The target is a WYL domain-containing protein from Bacillota, possibly a single domain of it: MKILNEPVDMIAIFYKESGKIKPFKFRYKDTSVRVEKISKIYEEKLAGNKRIVFVCIHNGKDIYELKYEVDTCRWFLFKK

The starting binder is a nanobody, numbered sequentially along its chain: EVQLVESGGGLVQPGGSLRLSCAASGGISKFNVRGWFRQAPGKEREFVAAIDLNDGDTAYADSVKGRFTISADNSKNTAYLQMNSLKPEDTAVYYCAKLYFSGRKDWGQGTLVTVSS

Co-folded model of the target and the binder:
Amino acid sequence: MKILNEPVDMIAIFYKESGKIKPFKFRYKDTSVRVEKISKIYEEKLAGNKRIVFVCIHNGKDIYELKYEVDTCRWFLFKK
Amino acid sequence: EVQLVESGGGLVQPGGSLRLSCAASGGISKFNVRGWFRQAPGKEREFVAAIDLNDGDTAYADSVKGRFTISADNSKNTAYLQMNSLKPEDTAVYYCAKLYFSGRKDWGQGTLVTVSS
């Protein structure tokens, strides 16, 4: 199933001193999904908006991305 | 509306241990995530640890990994923070919170932990 730029609700931890952000759980279609493993974190811009991208691995094989849009404080899900 | 009551704070020497408790009033919830935060004098409140009482998933601040353990007793709607190998830097008021997907938090009153000779 392909998911592009789907808004999600997120429970995340923001570390004040380091600026680190740790997504913990998100809600997708009324189901809570634990963020199990983050393999890569990088930044991108979309139409001038900074996004922090978390490349996540589920069950050791399934790759998805969570993108945090810094200016709006919104989270988006991407799965190919 | 959830009420949160922290207990277990106190004065302890460096290298010592304390166990904090956070009891919540309220019914069973499909999403029951409890967090511990702390606030040292002159600093902003910072994350320490979190647990989902329904499935046991945990998260920790890097500064406490290996020293602190968060646990829960779902039947008592209570989260615990076992703090080992305490350092003077751990001195703070420790707050329990219930975390919501909306970004809202319900806070307890706090319990003071002092690590000093």

The structures and effects described here come from computation rather than measurement, so read them as plausible predictions that remain untested.

## Variant 1: V33P and F101L

The first variant pairs V33P in the binder's CDR1 loop with F101L in CDR3, and it ranks lower than the starting design. Neither version settles into a reliable position on the target, so there are no contacts to explain the drop. The starting design remains the parent, meaning the best design so far and the one on which the next variant is built.

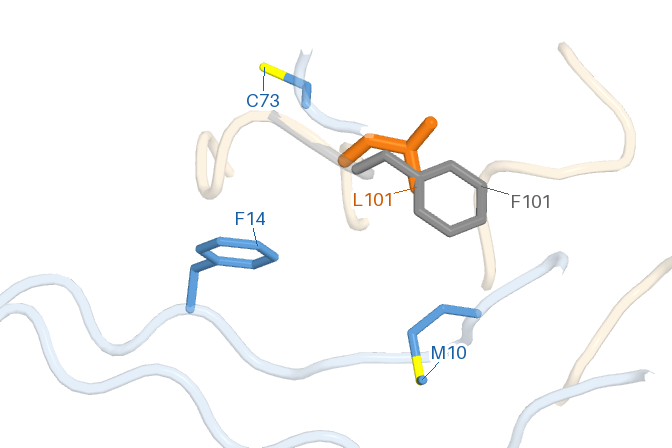
F101L near target M10, F14 and C73, with the old binder laid onto the new pose, the old side chain in gray, the new one in orange and target residues in blue. The close-ups each come from a single predicted structure, whose polar contacts are dashed; some don't hold up in repeat predictions, and the text doesn't count them.

## Variant 2: Y100R

Y100R trades an aromatic side chain in CDR3 for a long, positively charged one, and the predicted effect is essentially neutral. The binder's placement is uncertain with either residue, so the result says little about which chemistry belongs here. The parent keeps its tyrosine.

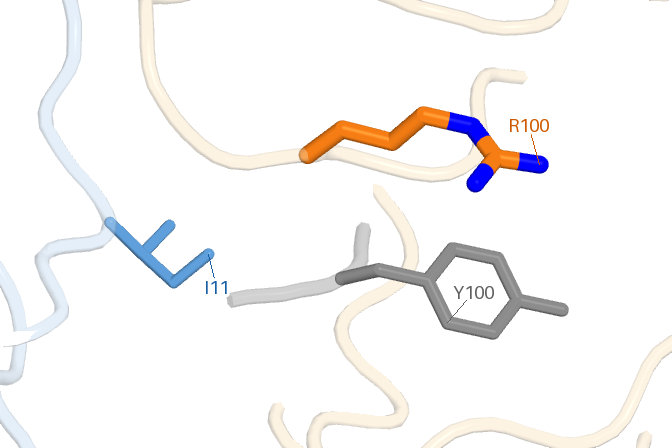
Y100R, shown with target I11.

## Variant 3: S102G

With S102G in CDR3, the modelled interaction gets stronger. The parent has no dependable binding position, but the variant does, and its G102 forms a backbone-to-backbone hydrogen bond with M10 in a strand of the target.

Glycine has no side chain and can adopt backbone angles that are difficult for other residues. That probably lets the loop come close enough to the strand for the main chains to bond. S102G is carried forward.

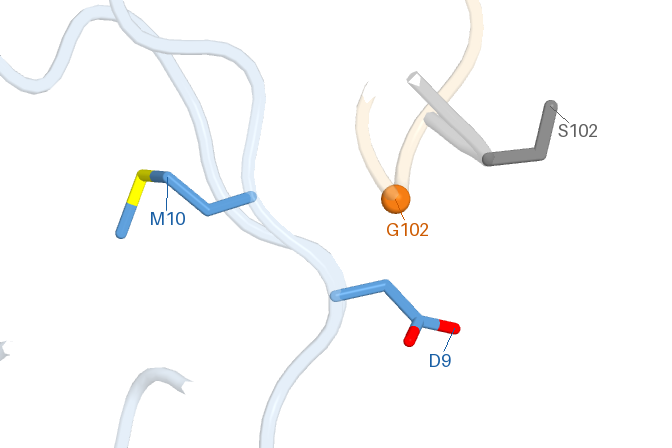
S102G beside target D9 and M10.

## Variant 4: V33F

V33F puts a larger, aromatic side chain in CDR1, and the variant is predicted to bind more tightly. The valine rests against target I11 and F24, whereas the phenylalanine lies against I11 and K25. A ring is a reasonable partner for both, since lysine has a long hydrocarbon stem beneath its charged tip.

Contacts also appear elsewhere. Binder K30 forms a salt bridge with target D30, binder F31 meets target T31, and binder F101 reaches target S32. The larger residue may help seat both loops, and this variant becomes the parent.

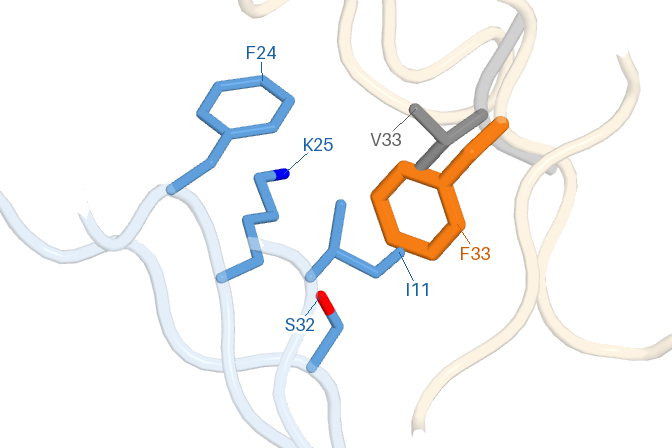
V33F among target I11, F24, K25 and S32.

## Variant 5: D52E and F101W

Combining D52E in CDR2 with F101W in CDR3 has a positive predicted effect. Like the aspartate before it, E52 lies against target K25 and forms a salt bridge with it. It also adds a hydrogen bond to target S32, plausibly thanks to its extra length.

W101 covers the same target patch as the phenylalanine: D9, M10, I11, K25, F26, R27 and S32. Its broader ring may fill that space more completely. Elsewhere, binder K30 and F31 settle against target D30, while binder Y60 loses a backbone hydrogen bond to target Y15. The gain cannot be assigned to either replacement alone, and both are kept.

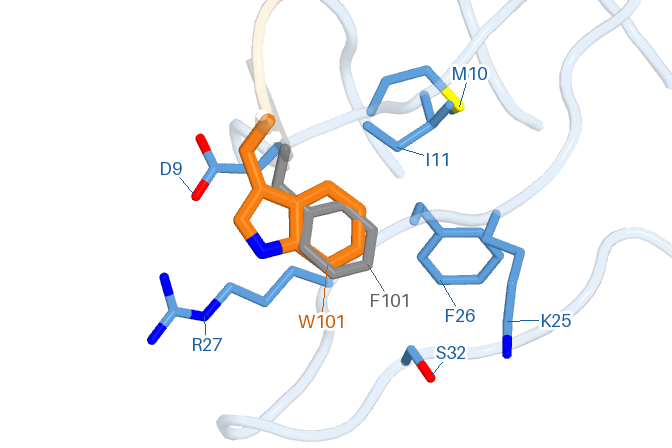
F101W with target D9, M10, I11, K25, F26, R27 and S32.

## Variant 6: F31Q and W101Y

This variant carries F31Q in CDR1 and W101Y in CDR3, and it ranks far lower than the parent. In the parent, F31 lies along target R27, D30, T31 and S32, next to the patch covered by W101. After the replacements, the binder can no longer be placed with confidence.

Glutamine removes a ring, and tyrosine offers a smaller one with a polar hydroxyl. Lost packing surface is a likely cause, though the share of each replacement is unknown. Neither is kept.

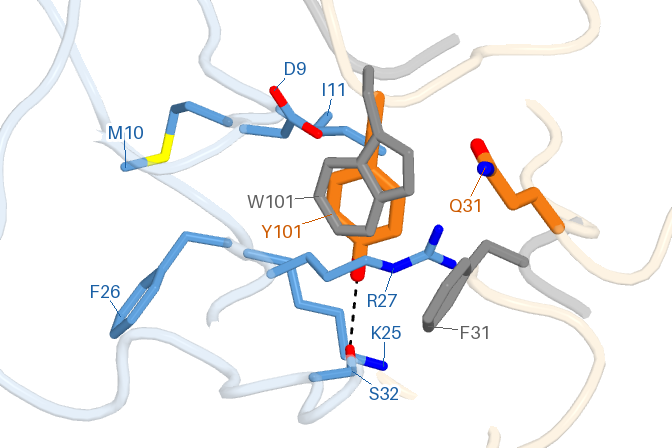
W101Y and F31Q, with target residues including I11, K25, R27 and S32.

## Variant 7: A59I and L99I

With A59I in CDR2 and L99I in CDR3, the modelled interaction gets much weaker. Binder A59 touches only target F24, and the isoleucine extends to I13 and K22 as well. Its binder neighbor T58 also gains a backbone hydrogen bond to target R34.

However, I99 only grazes target I11, which the leucine sits firmly against, and binder K30 loses its hold on target D30. Extra bulk at 59 or different branching at 99 may shift the binder, so that gains in one place come with losses in another. The parent stays.

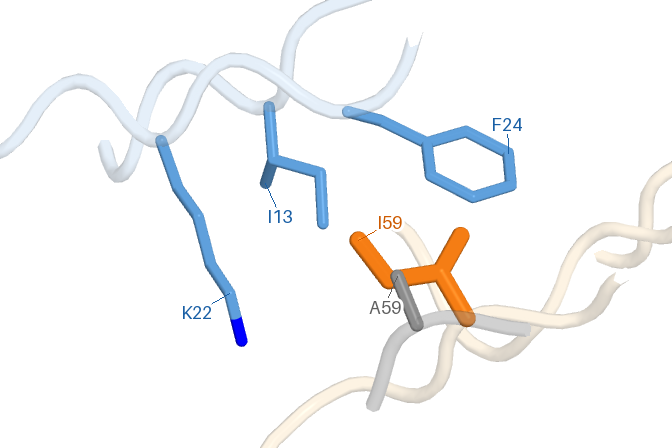
A59I next to target I13, K22 and F24.

## Variant 8: A50S and A59I

Here A59I comes with A50S, also in CDR2, and the predicted effect is strongly negative. Both of the parent's alanines rest on target F24, while the variant has no well-defined position on the target.

Serine brings a hydroxyl to a nonpolar contact, and isoleucine adds bulk. The target's ring may be best matched by small, nonpolar neighbors, although this pair does not separate the two effects. Both replacements are dropped.

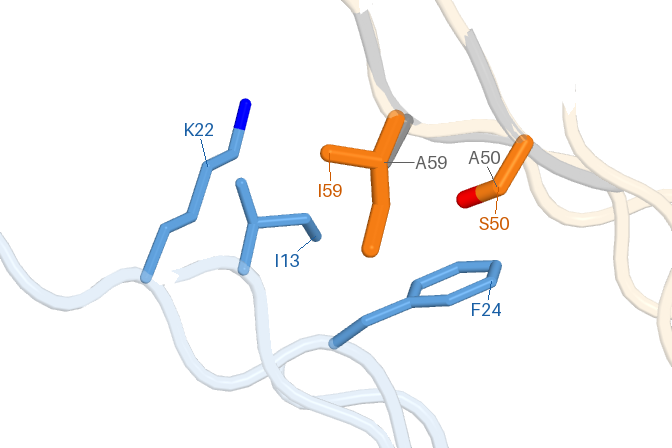
A59I and A50S with target I13, K22 and F24, the variant laid onto the parent's pose.

## Variant 9: L99Y

A variant with L99Y alone in CDR3 is predicted to bind far more weakly. Leucine makes a simple hydrophobic contact with target I11, and with tyrosine no convincing complex emerges. The longer, rigid ring and its polar tip probably fit poorly in that space. Shape seems to matter here, which agrees with the looser contact made by isoleucine in variant 7. L99 stays.

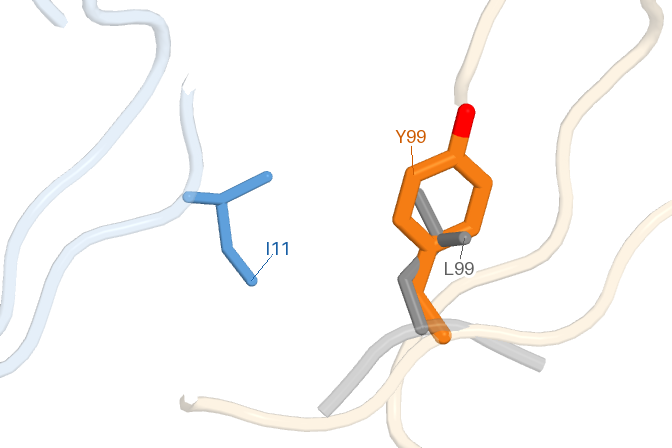
L99Y beside target I11.

## Variant 10: A59P and G102T

Making A59P in CDR2 together with G102T in CDR3 sends the design far down the ranking. The parent uses A59 to touch target F24 and G102 to bond with the backbone of target M10. The variant's placement is too uncertain to assign contacts.

Proline restricts the backbone and removes its amide hydrogen, while threonine puts a branched side chain where there was none. Either could disturb a close fit, and the parent is unchanged.

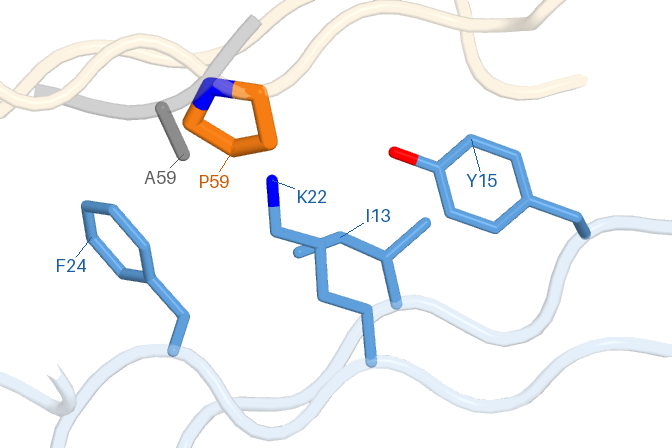
A59P with target I13, Y15, K22 and F24.

## Variant 11: F33L and W101E

F33L in CDR1 and W101E in CDR3 together weaken the modelled interaction greatly. In the current parent, F33 contacts target I11, F24 and K25, and W101 shares I11 and K25 as part of its wider patch. Without these rings, the binder finds no reliable seat.

Leucine is still hydrophobic but offers less surface. Glutamate puts a negative charge where a large ring used to pack, near the target's acidic D9. Both are plausible liabilities, and neither is carried forward.

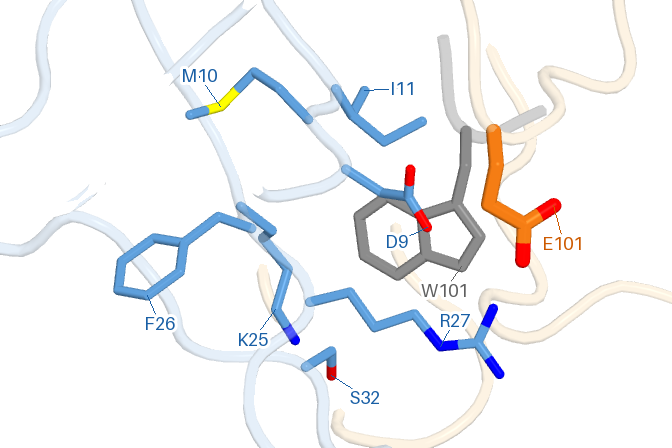
W101E with target residues including D9, I11, K25 and R27, the variant laid onto the parent's pose.

## Variant 12: K30S

The single replacement K30S in CDR1 has a large negative predicted effect. The binder's lysine lies against target D30, forms a salt bridge with its side chain and hydrogen-bonds to its backbone. Serine, short and uncharged, makes no lasting contact with the target.

The losses spread: binder F31 leaves target D30 and T31, and binder D62 loses its salt bridge with target K20. A new contact between binder E44 and target E17 does not compensate. The lysine appears to anchor CDR1, and it is retained.

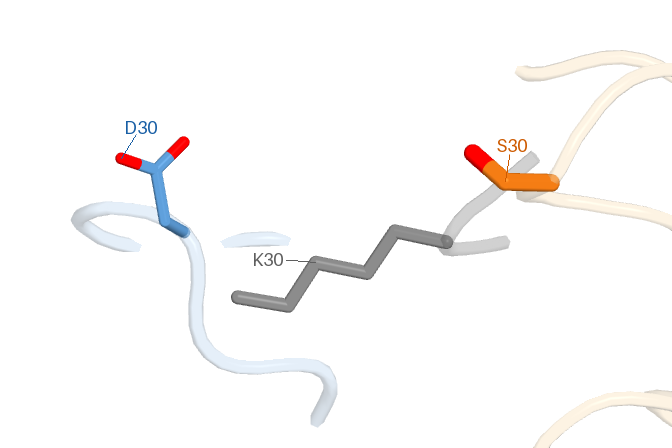
Binder replacement K30S, shown with target D30.

## Variant 13: Y100D

Y100D places an acidic residue in CDR3, and the variant ranks much lower. Tyrosine and aspartate both merely brush target I11, so the local contacts do not explain the result.

The visible change is in CDR1, where binder K30 loses its salt bridge, hydrogen bond and packing with target D30. The tyrosine might support the arrangement of the loops, or the new charge might disturb it. The neutral result for Y100R is little guide, because its parent had no settled position. Y100 is kept.

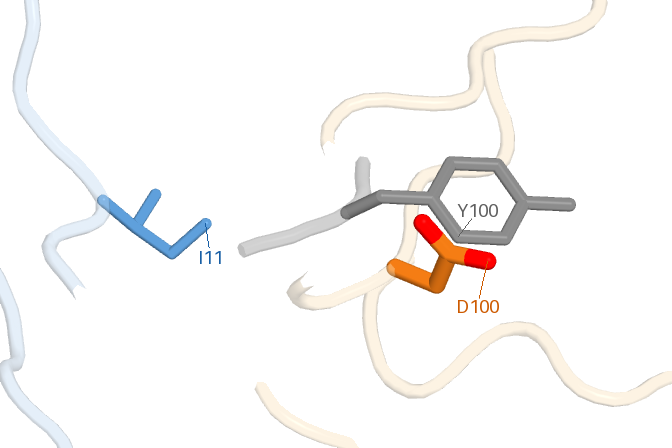
Y100D near target I11.

## Variant 14: D55E and L99I

Pairing D55E in CDR2 with L99I in CDR3 gives much weaker predicted binding. Either acid at position 55 forms a salt bridge with target K25. At position 99, isoleucine again makes only glancing contact with target I11, and binder K30 again parts from target D30.

The resemblance to variant 7 casts suspicion on L99I, the replacement the two share, but neither variant tests it alone. The parent stands.

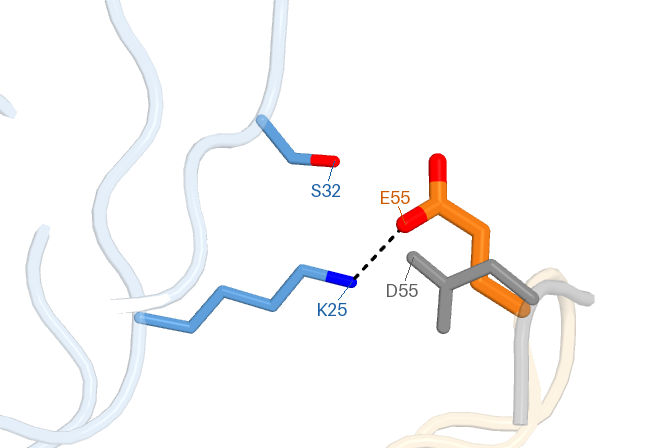
D55E with target K25 and S32.

## Variant 15: D55P

With D55P in CDR2, the modelled interaction becomes far weaker. The aspartate pairs with the positive charge of target K25, and the proline variant has no trustworthy binding position. Proline cannot form that salt bridge and may also bend the loop differently, so charge, shape or both could be responsible. The replacement is discarded.

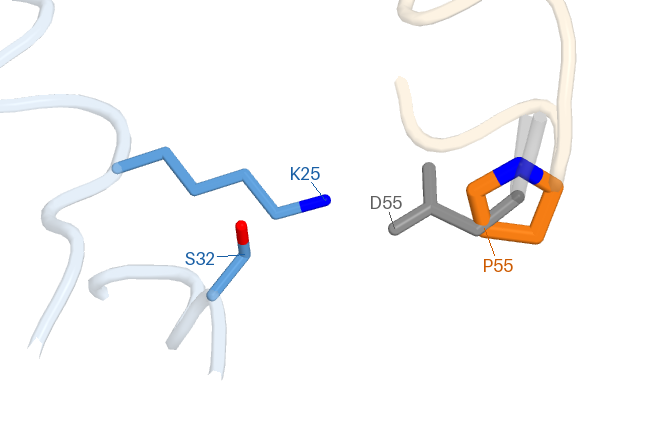
D55P beside target K25 and S32.

## Variant 16: G102L

G102L adds a bulky side chain to CDR3, and the variant ranks far below the parent. Glycine's backbone hydrogen bond with target M10 disappears, and leucine only skims target D9 and M10. Binder K30 also loses its close packing against target D30.

Serine, threonine (alongside A59P) and leucine all fare worse here than glycine. That suggests a side chain interferes with the approach of the two backbones, and G102 stays.

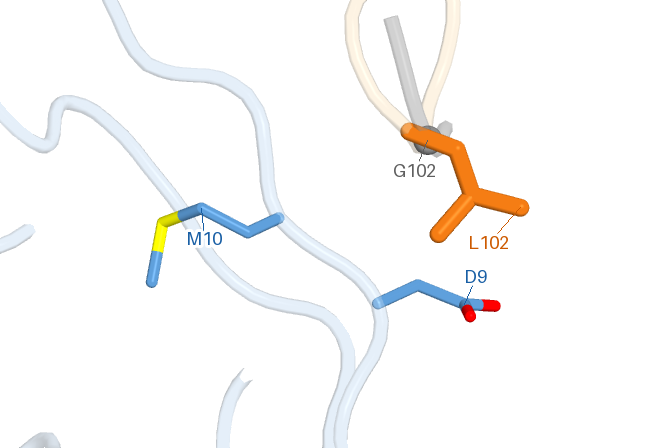
G102L next to target D9 and M10.

## What this target wants

The best design is variant 5, which carries V33F, D52E, F101W and S102G. It ranks far higher than the starting design and has a confidently predicted interface.

Its sequence is: EVQLVESGGGLVQPGGSLRLSCAASGGISKFNFRGWFRQAPGKEREFVAAIELNDGDTAYADSVKGRFTISADNSKNTAYLQMNSLKPEDTAVYYCAKLYWGGRKDWGQGTLVTVSS

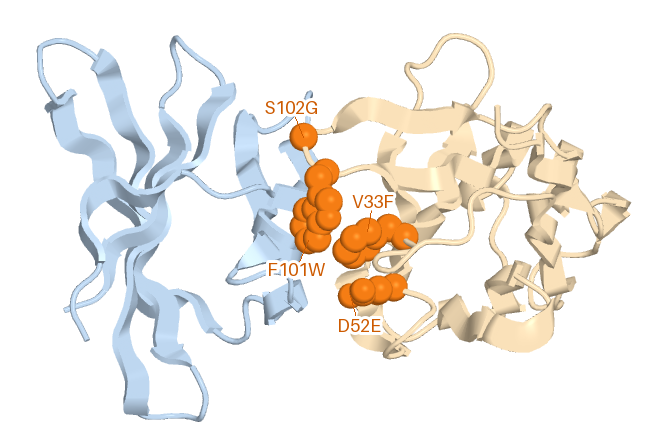
The whole final complex, with the target in pale blue, the binder in pale orange and side chains that differ from the start as orange spheres.

The predictions favor a binder that lays aromatic rings across the target's strands. Binder F33 and W101 both cover target I11 and K25, while binder F31 lies along target R27 and D30 to S32. In CDR3, they also favor leucine at 99 against target I11, and glycine at 102 for the backbone bond to target M10.

Complementary charges surround this packing. Binder K30 holds target D30, and the acidic E52, D55 and D57 of CDR2 gather around target K25. The binder's small A50 and A59 rest on target F24. The framework joins in through contacts that no variant tests directly: its E44 and D62 pair with target K16 and K20, its F47 meets target I13, and its Y60 makes a backbone hydrogen bond to target K22.

The clearest things to avoid in the binder, according to the predictions, come from single replacements: serine at 30, proline at 55, tyrosine at 99, aspartate at 100 and a side chain at 102. Paired replacements also argue, less directly, against shrinking the rings at 31, 33 and 101, enlarging the alanines at 50 and 59, or using isoleucine at 99.